# Substitutions in a minibinder against a cupin domain protein

The target is an (S)-ureidoglycine aminohydrolase cupin domain-containing protein from Pseudomonadota.

Target sequence: MSSIYLAGQGLTQSECSVDFPRPDRLVKGNPKRDTYSAYEHPNMSCGIWQCEVGAWNIVFADNKQEFFNVIEGMVRIHDQHGQYIEVTAGQAGIIPPGFVGTFEVVAAVKKYYVVVEA

Starting minibinder sequence: SPDAVEDARLRRAFLRLLRAFEAEVERAKQEPGSFSDEMYAALREFMRRAKALIRRVKNPYLRERMMMAMYREKSAVERRDYGDS

Predicted complex (target, then binder):
Amino acid sequence: MSSIYLAGQGLTQSECSVDFPRPDRLVKGNPKRDTYSAYEHPNMSCGIWQCEVGAWNIVFADNKQEFFNVIEGMVRIHDQHGQYIEVTAGQAGIIPPGFVGTFEVVAAVKKYYVVVEA
Amino acid sequence: SPDAVEDARLRRAFLRLLRAFEAEVERAKQEPGSFSDEMYAALREFMRRAKALIRRVKNPYLRERMMMAMYREKSAVERRDYGDS
């Protein structure tokens, strides 16, 4: 029998994964990114993510997509045509498979995320 | 019980495997750019060996936690190269 998980569970700091944007994708700053994984499955991972102000280029694989809901802060997701959407507290965004663009953290962000890989 | 003893032995073997793989990932992170084909081969081998241990675990809650730890490593490797959460 599988357990039931809180997606924003207790934020056990000892299990926080910390990284930074790849240097070759970095656009602005060098923001620290914290990942608090709540659940991992063959096709899905989800949890809480935090990031300092900054920006980096992203490339999503053809089998990957992400839903996220911003708890606090603000991000802009730029496409290759110079257009972007802003996502702030209480709003959700979707990054579709194969997306190429720029992820910009305008104000230090905290979000729930769900990544699906088909 | 014999099952509990074997499960504990399997868990320790899994943790050794996990730590060794995490060290490989940390070393690979020293290089700029995408992870090498060799790193992805190491990930596939890690998952193969991890699954072999997990299959033998009798306690379903321990098995689930070990599976989650295995997929967390896969997600971390792929997140670095193929987009960011």

All structures and binding changes here come from a computational model that predicts and assesses each interface; none is measured.

## M68W

M68W is predicted to weaken binding relative to the starting design, our initial reference. Met68, on the binder's third helix, lies against target Tyr5, Tyr39 and Glu40. With tryptophan there, the complex cannot be modelled reliably. A rigid indole may fit poorly where a flexible methionine can adapt, and Met68 stays.

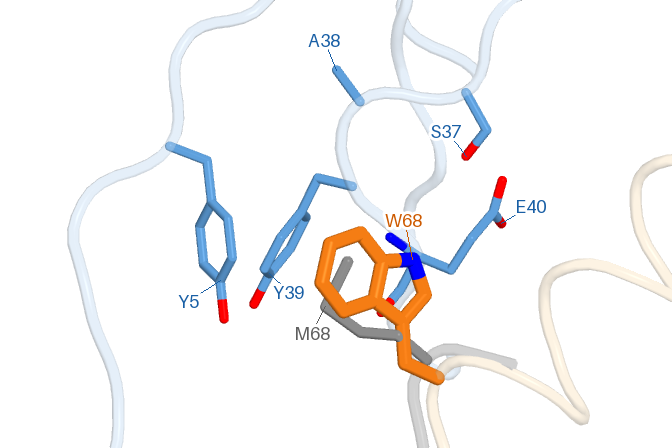
M68W, with the old side chain in gray, the new one in orange, and target residues including Tyr5, Tyr39 and Glu40 in blue. These views use one predicted model apiece and draw its polar contacts as dashes; a bond that most other predictions lack is treated as absent in the text.

## G83P

The G83P design underperforms the reference in silico. Gly83 sits in the binder's C-terminal tail and makes a main-chain hydrogen bond with the backbone of target Val59, a strand residue. Proline restricts the backbone and lacks an amide hydrogen, either of which could upset that pairing, though the variant gives no dependable structure to check.

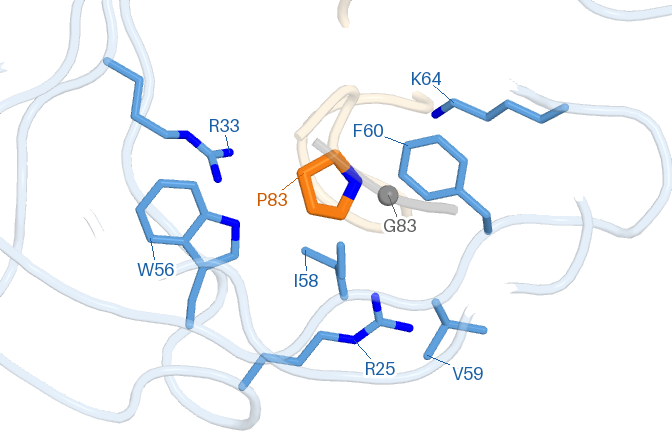
G83P with target Arg33, Trp56, Ile58, Val59 and Phe60.

## Y61E

Y61E is predicted to be tolerated, leaving binding about the same. Tyr61, on the binder's third helix, only grazes target Met1 and Ser3, and glutamate finds no lasting partner. There seems to be little to lose here, and the substitution is not carried forward.

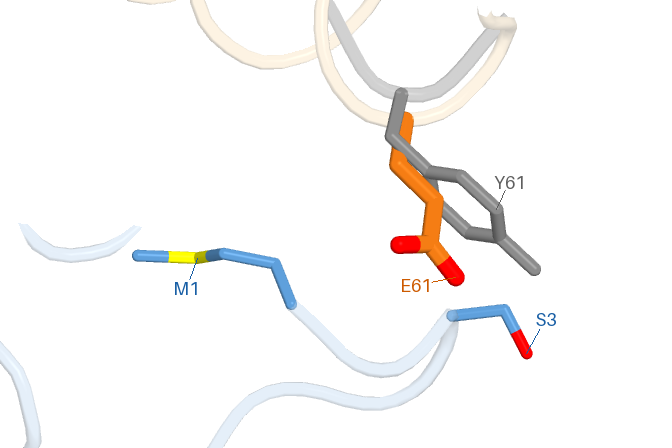
Y61E beside target Met1 and Ser3.

## Y71G

By the score, Y71G is inferior to the reference. The binder's Tyr71 extends from the third helix to rest against target Glu40, His41 and Pro42. The glycine variant has no convincing placement on the target. Losing the ring's surface is the likely cost, perhaps compounded by glycine's low helix propensity.

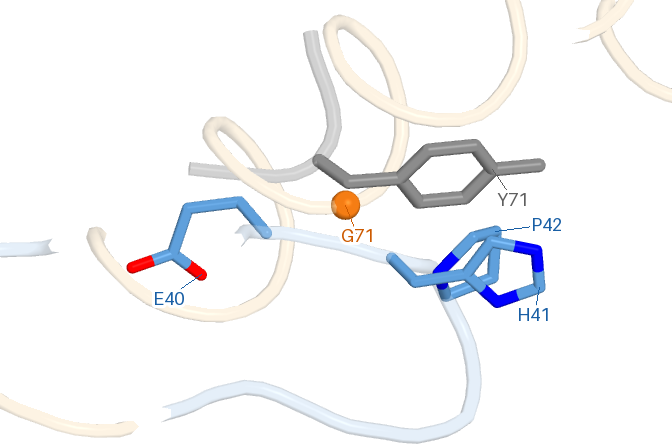
Y71G with target Glu40, His41 and Pro42.

## E78N

Predicted binding is essentially unchanged by E78N. Glu78, on the binder's third helix, sits near the similarly charged target Glu117, and asparagine replaces that apparent repulsion with a hydrogen bond. Binder Glu64, Arg72 and Arg79 also gain contacts with target Tyr5, Ser37 and Thr35, respectively. These changes look helpful, so they do not explain the flat result. The starting design remains the reference.

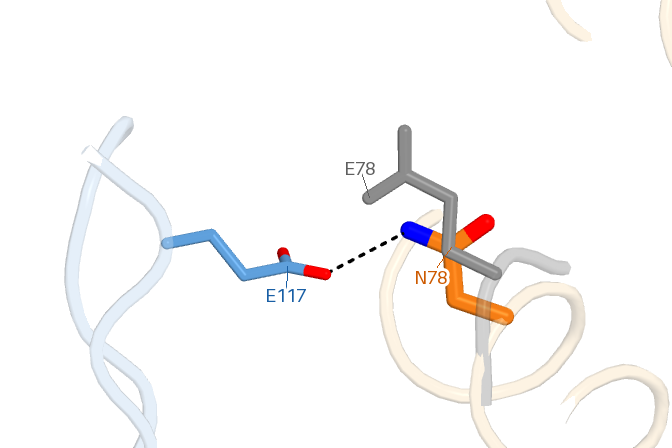
E78N next to target Glu117.

## Y71I

Y71I is predicted to diminish binding sharply. Whereas the binder's tyrosine covers target Glu40, His41 and Pro42, isoleucine leaves the binding mode uncertain. Hydrophobicity alone appears insufficient: a short, β-branched side chain probably cannot reproduce the reach and flat face of the ring.

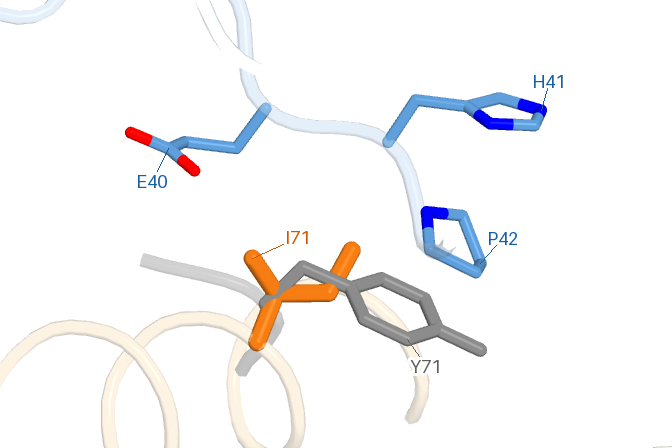
Y71I alongside target Glu40, His41 and Pro42.

## S34P

S34P is predicted to strengthen binding. Ser34, in a binder loop, hydrogen bonds to target Arg22, while proline lies against the same arginine. Elsewhere, binder Tyr61 settles onto target Met1, and binder Ser85 onto target Ile58 and Phe60. Proline may stiffen the loop while offering a nonpolar surface to the arginine's long side chain, although the distant contacts could contribute too. This design becomes the reference.

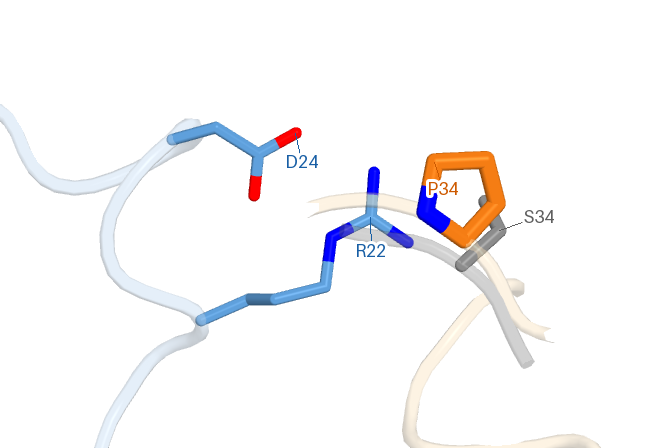
S34P near target Arg22 and Asp24.

## M68N

On the S34P background, M68N underperforms in silico. Binder Met68 contacts target Tyr5 and Tyr39 in this reference. Asparagine instead hydrogen bonds to Tyr5, and binder Glu64 gains a hydrogen bond to target Ser3. These polar interactions apparently do not repay the lost packing. Taken with M68W, this suggests a preference for a flexible, nonpolar side chain of moderate size.

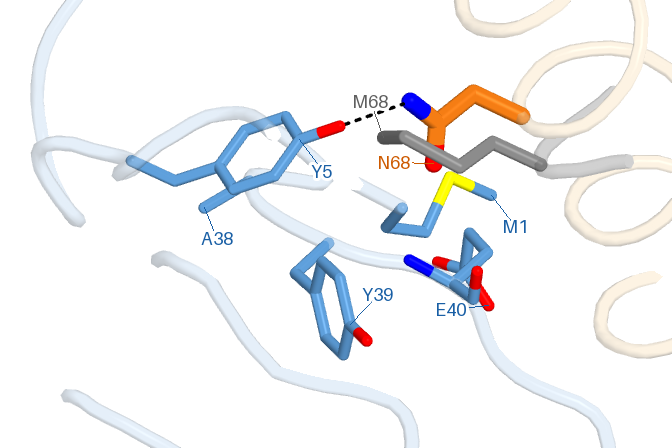
M68N among target Met1, Tyr5, Ala38, Tyr39 and Glu40.

## E64H

The E64H substitution is predicted to be damaging. Glu64, on the binder's third helix, hydrogen bonds to target Tyr5. Histidine also makes such a bond and adds packing against that tyrosine, so the contacts offer no clear reason for the decline. Glutamate is retained.

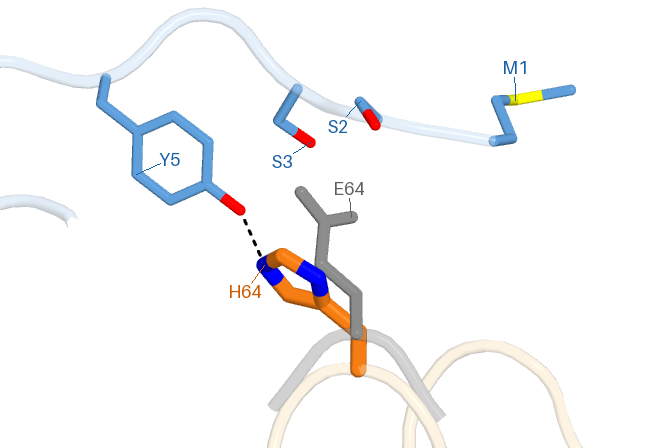
E64H with target Met1, Ser2, Ser3 and Tyr5.

## G83S

G83S is inferior to the reference by the score. The backbone hydrogen bond between binder Gly83 and target Val59 gives way to glancing contact with Val59 and Phe60. Binder Tyr61 and Tyr82 also lose their contacts with target Met1 and Ala61, respectively. Even a small side chain seems to disturb the path of the tail.

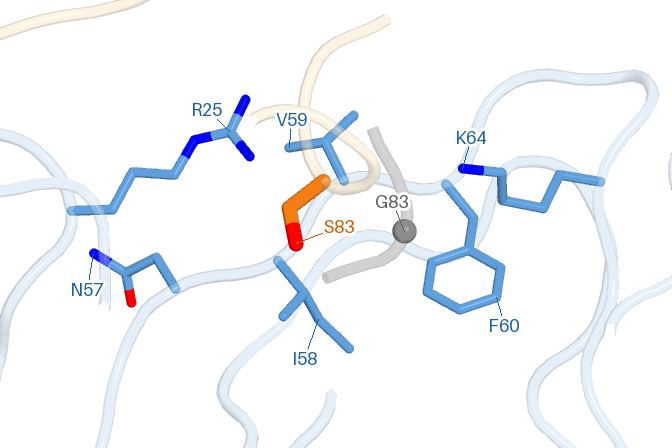
G83S beside target Asn57, Ile58, Val59 and Phe60.

## R79T

R79T is predicted to weaken binding greatly. Arg79, near the end of the binder's third helix, only brushes target Thr35, and the threonine variant cannot be placed with confidence. So light a contact does not account for so large a loss. One possibility is that β-branched threonine destabilizes the helix where it leads into the tail.

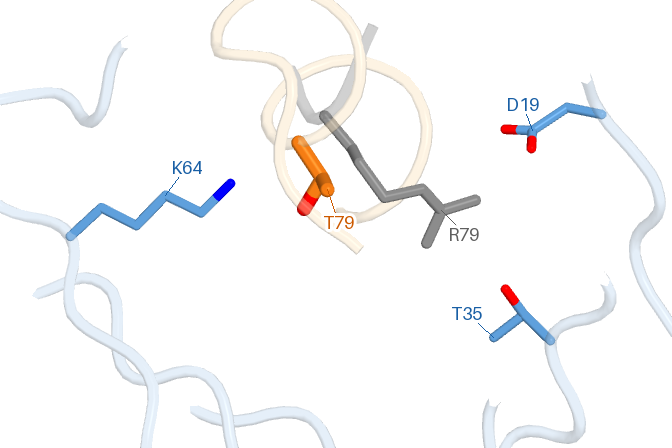
R79T with target Asp19, Thr35 and Lys64.

## S85P

S85P outperforms the reference in silico. The binder's terminal Ser85 sits against target Ile58, Phe60 and Phe103, hydrogen bonds to Glu66, and reaches Lys111 through a backbone hydrogen bond. Proline gives up the Glu66 bond, keeps the rest, and adds target Trp49 and Ile95. Its compact ring probably suits this largely hydrophobic pocket among the strands.

The preceding residues rearrange as well. Binder Arg79 gains packing against target Thr35 and a backbone hydrogen bond to Arg33, and the backbone of binder Asp81 bonds to target Arg22. Binder Tyr82 leaves target Ala61, binder Gly83 loses its pairing with target Val59, and binder Asp84 loses its salt bridge to target Arg33. The reference is now S34P/S85P.

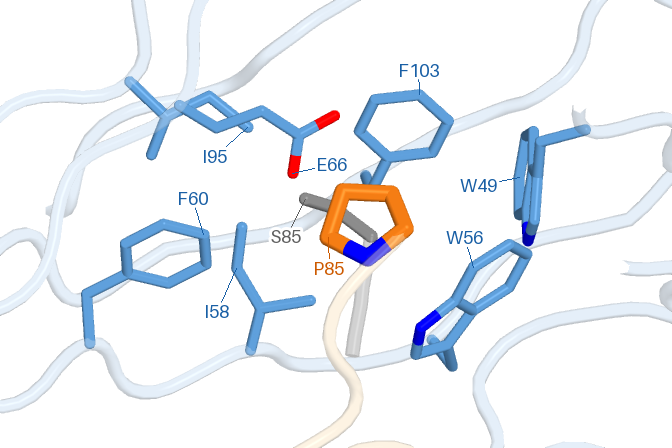
S85P among target Trp49, Ile58, Phe60, Glu66, Ile95 and Phe103.

## G83A

G83A is predicted to be severely damaging. In the new reference, the backbone of binder Gly83 hydrogen bonds to target Arg33 and Trp56, whereas alanine yields no trustworthy complex. As with proline and serine, the inference is that the tail needs glycine's small size or its freedom of backbone angles.

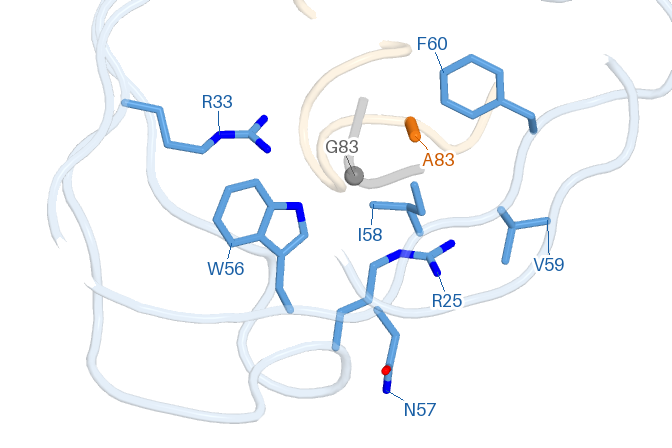
G83A, laid onto the reference pose, with target Arg33, Trp56, Ile58 and Val59.

## P85Y

The P85Y design is far inferior by the score. Binder Pro85 nestles among target Trp49, Ile58, Phe60, Ile95 and Phe103, with its backbone bonded to Lys111. Tyrosine makes no persistent target contact, and the backbone hydrogen bonds from binder Gly83 and Asp84 to target Arg33 disappear, as does that from Gly83 to target Trp56. The ring is probably too large for the pocket and displaces the tail.

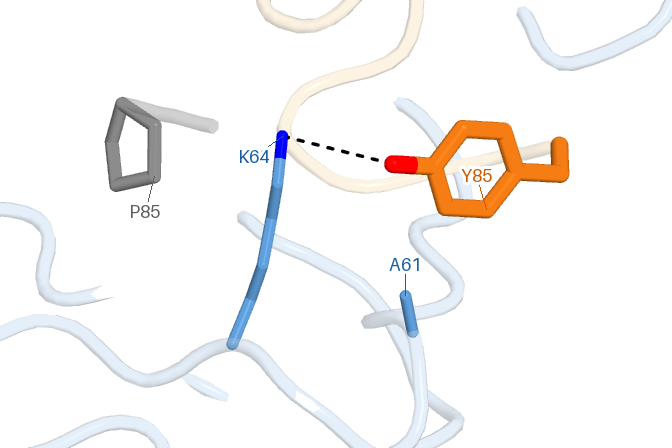
P85Y, with the old binder laid onto the new pose, near target Ala61 and Lys64.

## P85L

P85L is predicted to diminish binding substantially. Of proline's partners in the target pocket, leucine retains only Trp49, and the bond to Lys111 is gone. Binder Arg79 loses target Arg33 and Thr35, and backbone pairing with target Val59 shifts from binder Tyr82 to Gly83. New links from binder Tyr82 to target Lys64 and binder Asp84 to target Arg33 apparently cannot compensate. The pocket seems to select for compact shape as well as nonpolar character, and Pro85 stays.

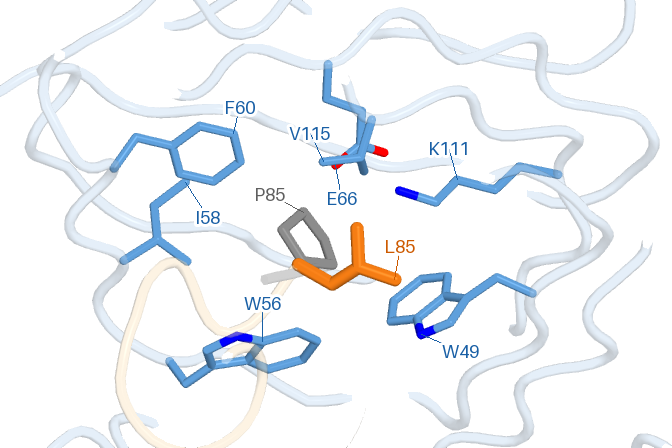
P85L with target Trp49, Ile58, Phe60, Glu66 and Lys111.

## Y71H

In silico, Y71H underperforms the reference by a wide margin. Histidine keeps the tyrosine's contacts with target His41 and Pro42 but misses Glu40. Binder Pro60, Glu64 and Pro85 also lose packing against target Met1, Tyr5 and Ile58, respectively. Together with the glycine and isoleucine results, this suggests that the full tyrosine side chain helps seat the whole helix.

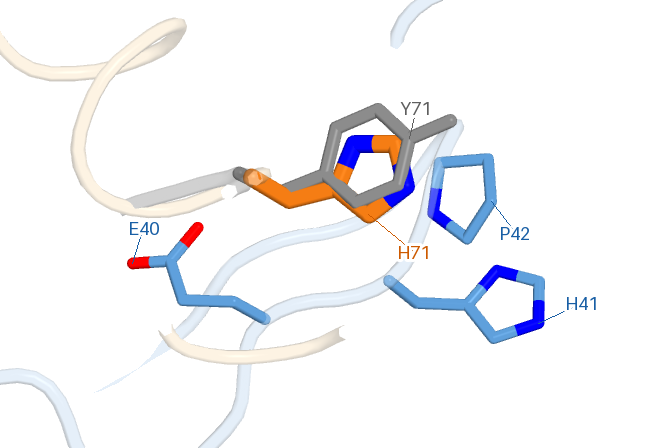
Y71H beside target Glu40, His41 and Pro42.

## D84W

D84W is predicted to boost binding greatly. Asp84, in the binder's tail, lies against target Lys64 in a salt bridge, while its backbone hydrogen bonds to target Arg33. Tryptophan keeps that backbone bond, spreads over target Phe60, Lys64 and Val115, and hydrogen bonds to the backbone of Val59. A broad nonpolar surface carrying a hydrogen-bond donor is plausibly worth more here than the charge pair.

Nearby, binder Arg79 moves from target Thr35 to Tyr113, and binder Pro85 gains contact with target Glu66. Binder Lys74 ends up close to target Lys64, a possible repulsion. S34P/D84W/S85P becomes the reference.

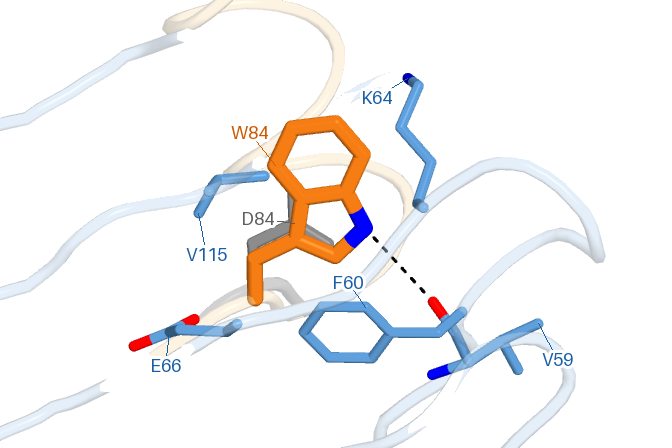
D84W among target Val59, Phe60, Lys64, Glu66 and Val115.

## R80Y

R80Y is predicted to be advantageous. At this position late in the binder's third helix, both arginine and tyrosine lie against target Arg22. With the partner unchanged, the gain may come from chemistry: tyrosine removes a positive charge beside the target's arginine and offers a ring that could support a cation–π interaction. The substitution joins the reference.

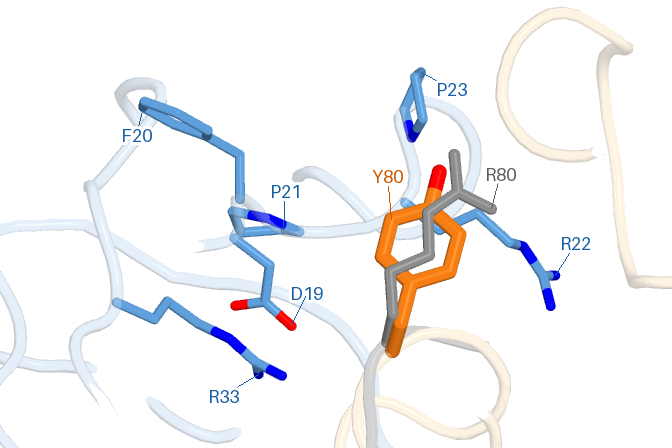
R80Y with target Asp19, Phe20, Pro21, Arg22 and Pro23.

## Y80E

Y80E is predicted to weaken binding drastically. Like tyrosine, glutamate contacts target Arg22, and it adds a salt bridge there, but it also sits near the negative charge of target Asp19. Arg22 gains hydrogen bonds to the backbones of binder Lys29, Glu31 and Gly33, while losing its contact with binder Pro34 and both its salt bridge and backbone hydrogen bond with binder Asp81. Repulsion and this reorganization probably outweigh the new charge pair, and Tyr80 is kept.

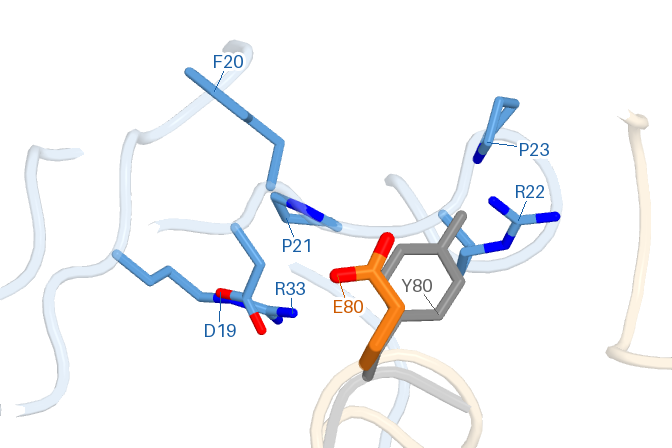
Y80E near target Asp19, Pro21, Arg22 and Arg33.

## S34P/R80Y/D84W/S85P

The best design overall is S34P/R80Y/D84W/S85P, which is far superior to the start by the score and has a confidently predicted interface.

Final sequence: SPDAVEDARLRRAFLRLLRAFEAEVERAKQEPGPFSDEMYAALREFMRRAKALIRRVKNPYLRERMMMAMYREKSAVERYDYGWP

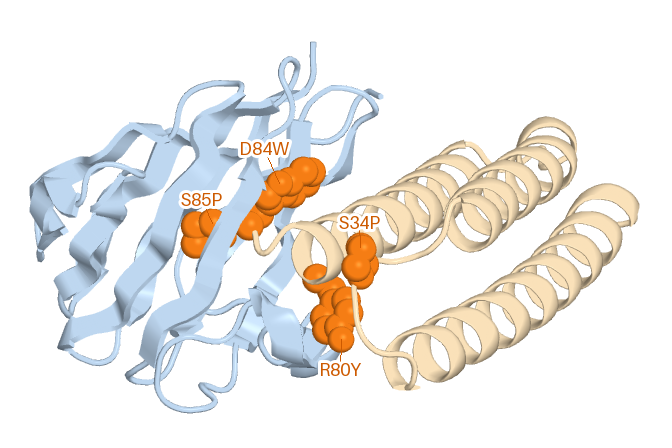
The whole complex, with the target in pale blue, the binder in pale orange and the S34P/R80Y/D84W/S85P side chains as orange spheres.

## What this target wants from a binder

The predictions favor a helix laid along the target, followed by a tail that enters a pocket among its strands. Binder position 85 does best with a compact proline against target Trp49, Ile58, Phe60, Ile95 and Phe103; leucine and tyrosine are strongly disfavored. Bulk is better placed at binder position 84, where tryptophan covers target Phe60, Lys64 and Val115. Binder position 83 favors glycine over even alanine or serine.

Around target Arg22, the preferred arrangement combines packing from binder Pro34 and Tyr80 with a salt bridge from binder Asp81. At position 80, the neutral aromatic ring is favored over both arginine and glutamate.

Along the binder's helix, the predictions favor Tyr71 against target Glu40, His41 and Pro42, and a flexible, nonpolar Met68 against target Tyr5 and Tyr39. They argue against smaller side chains at 71 and against tryptophan or asparagine at 68. Binder Glu64 and Arg79 are also worth keeping, each on the evidence of a single replacement, while positions 61 and 78 accept the changes tried. Finally, an added hydrogen bond or salt bridge does not by itself promise stronger predicted binding, particularly when it costs well-fitted packing.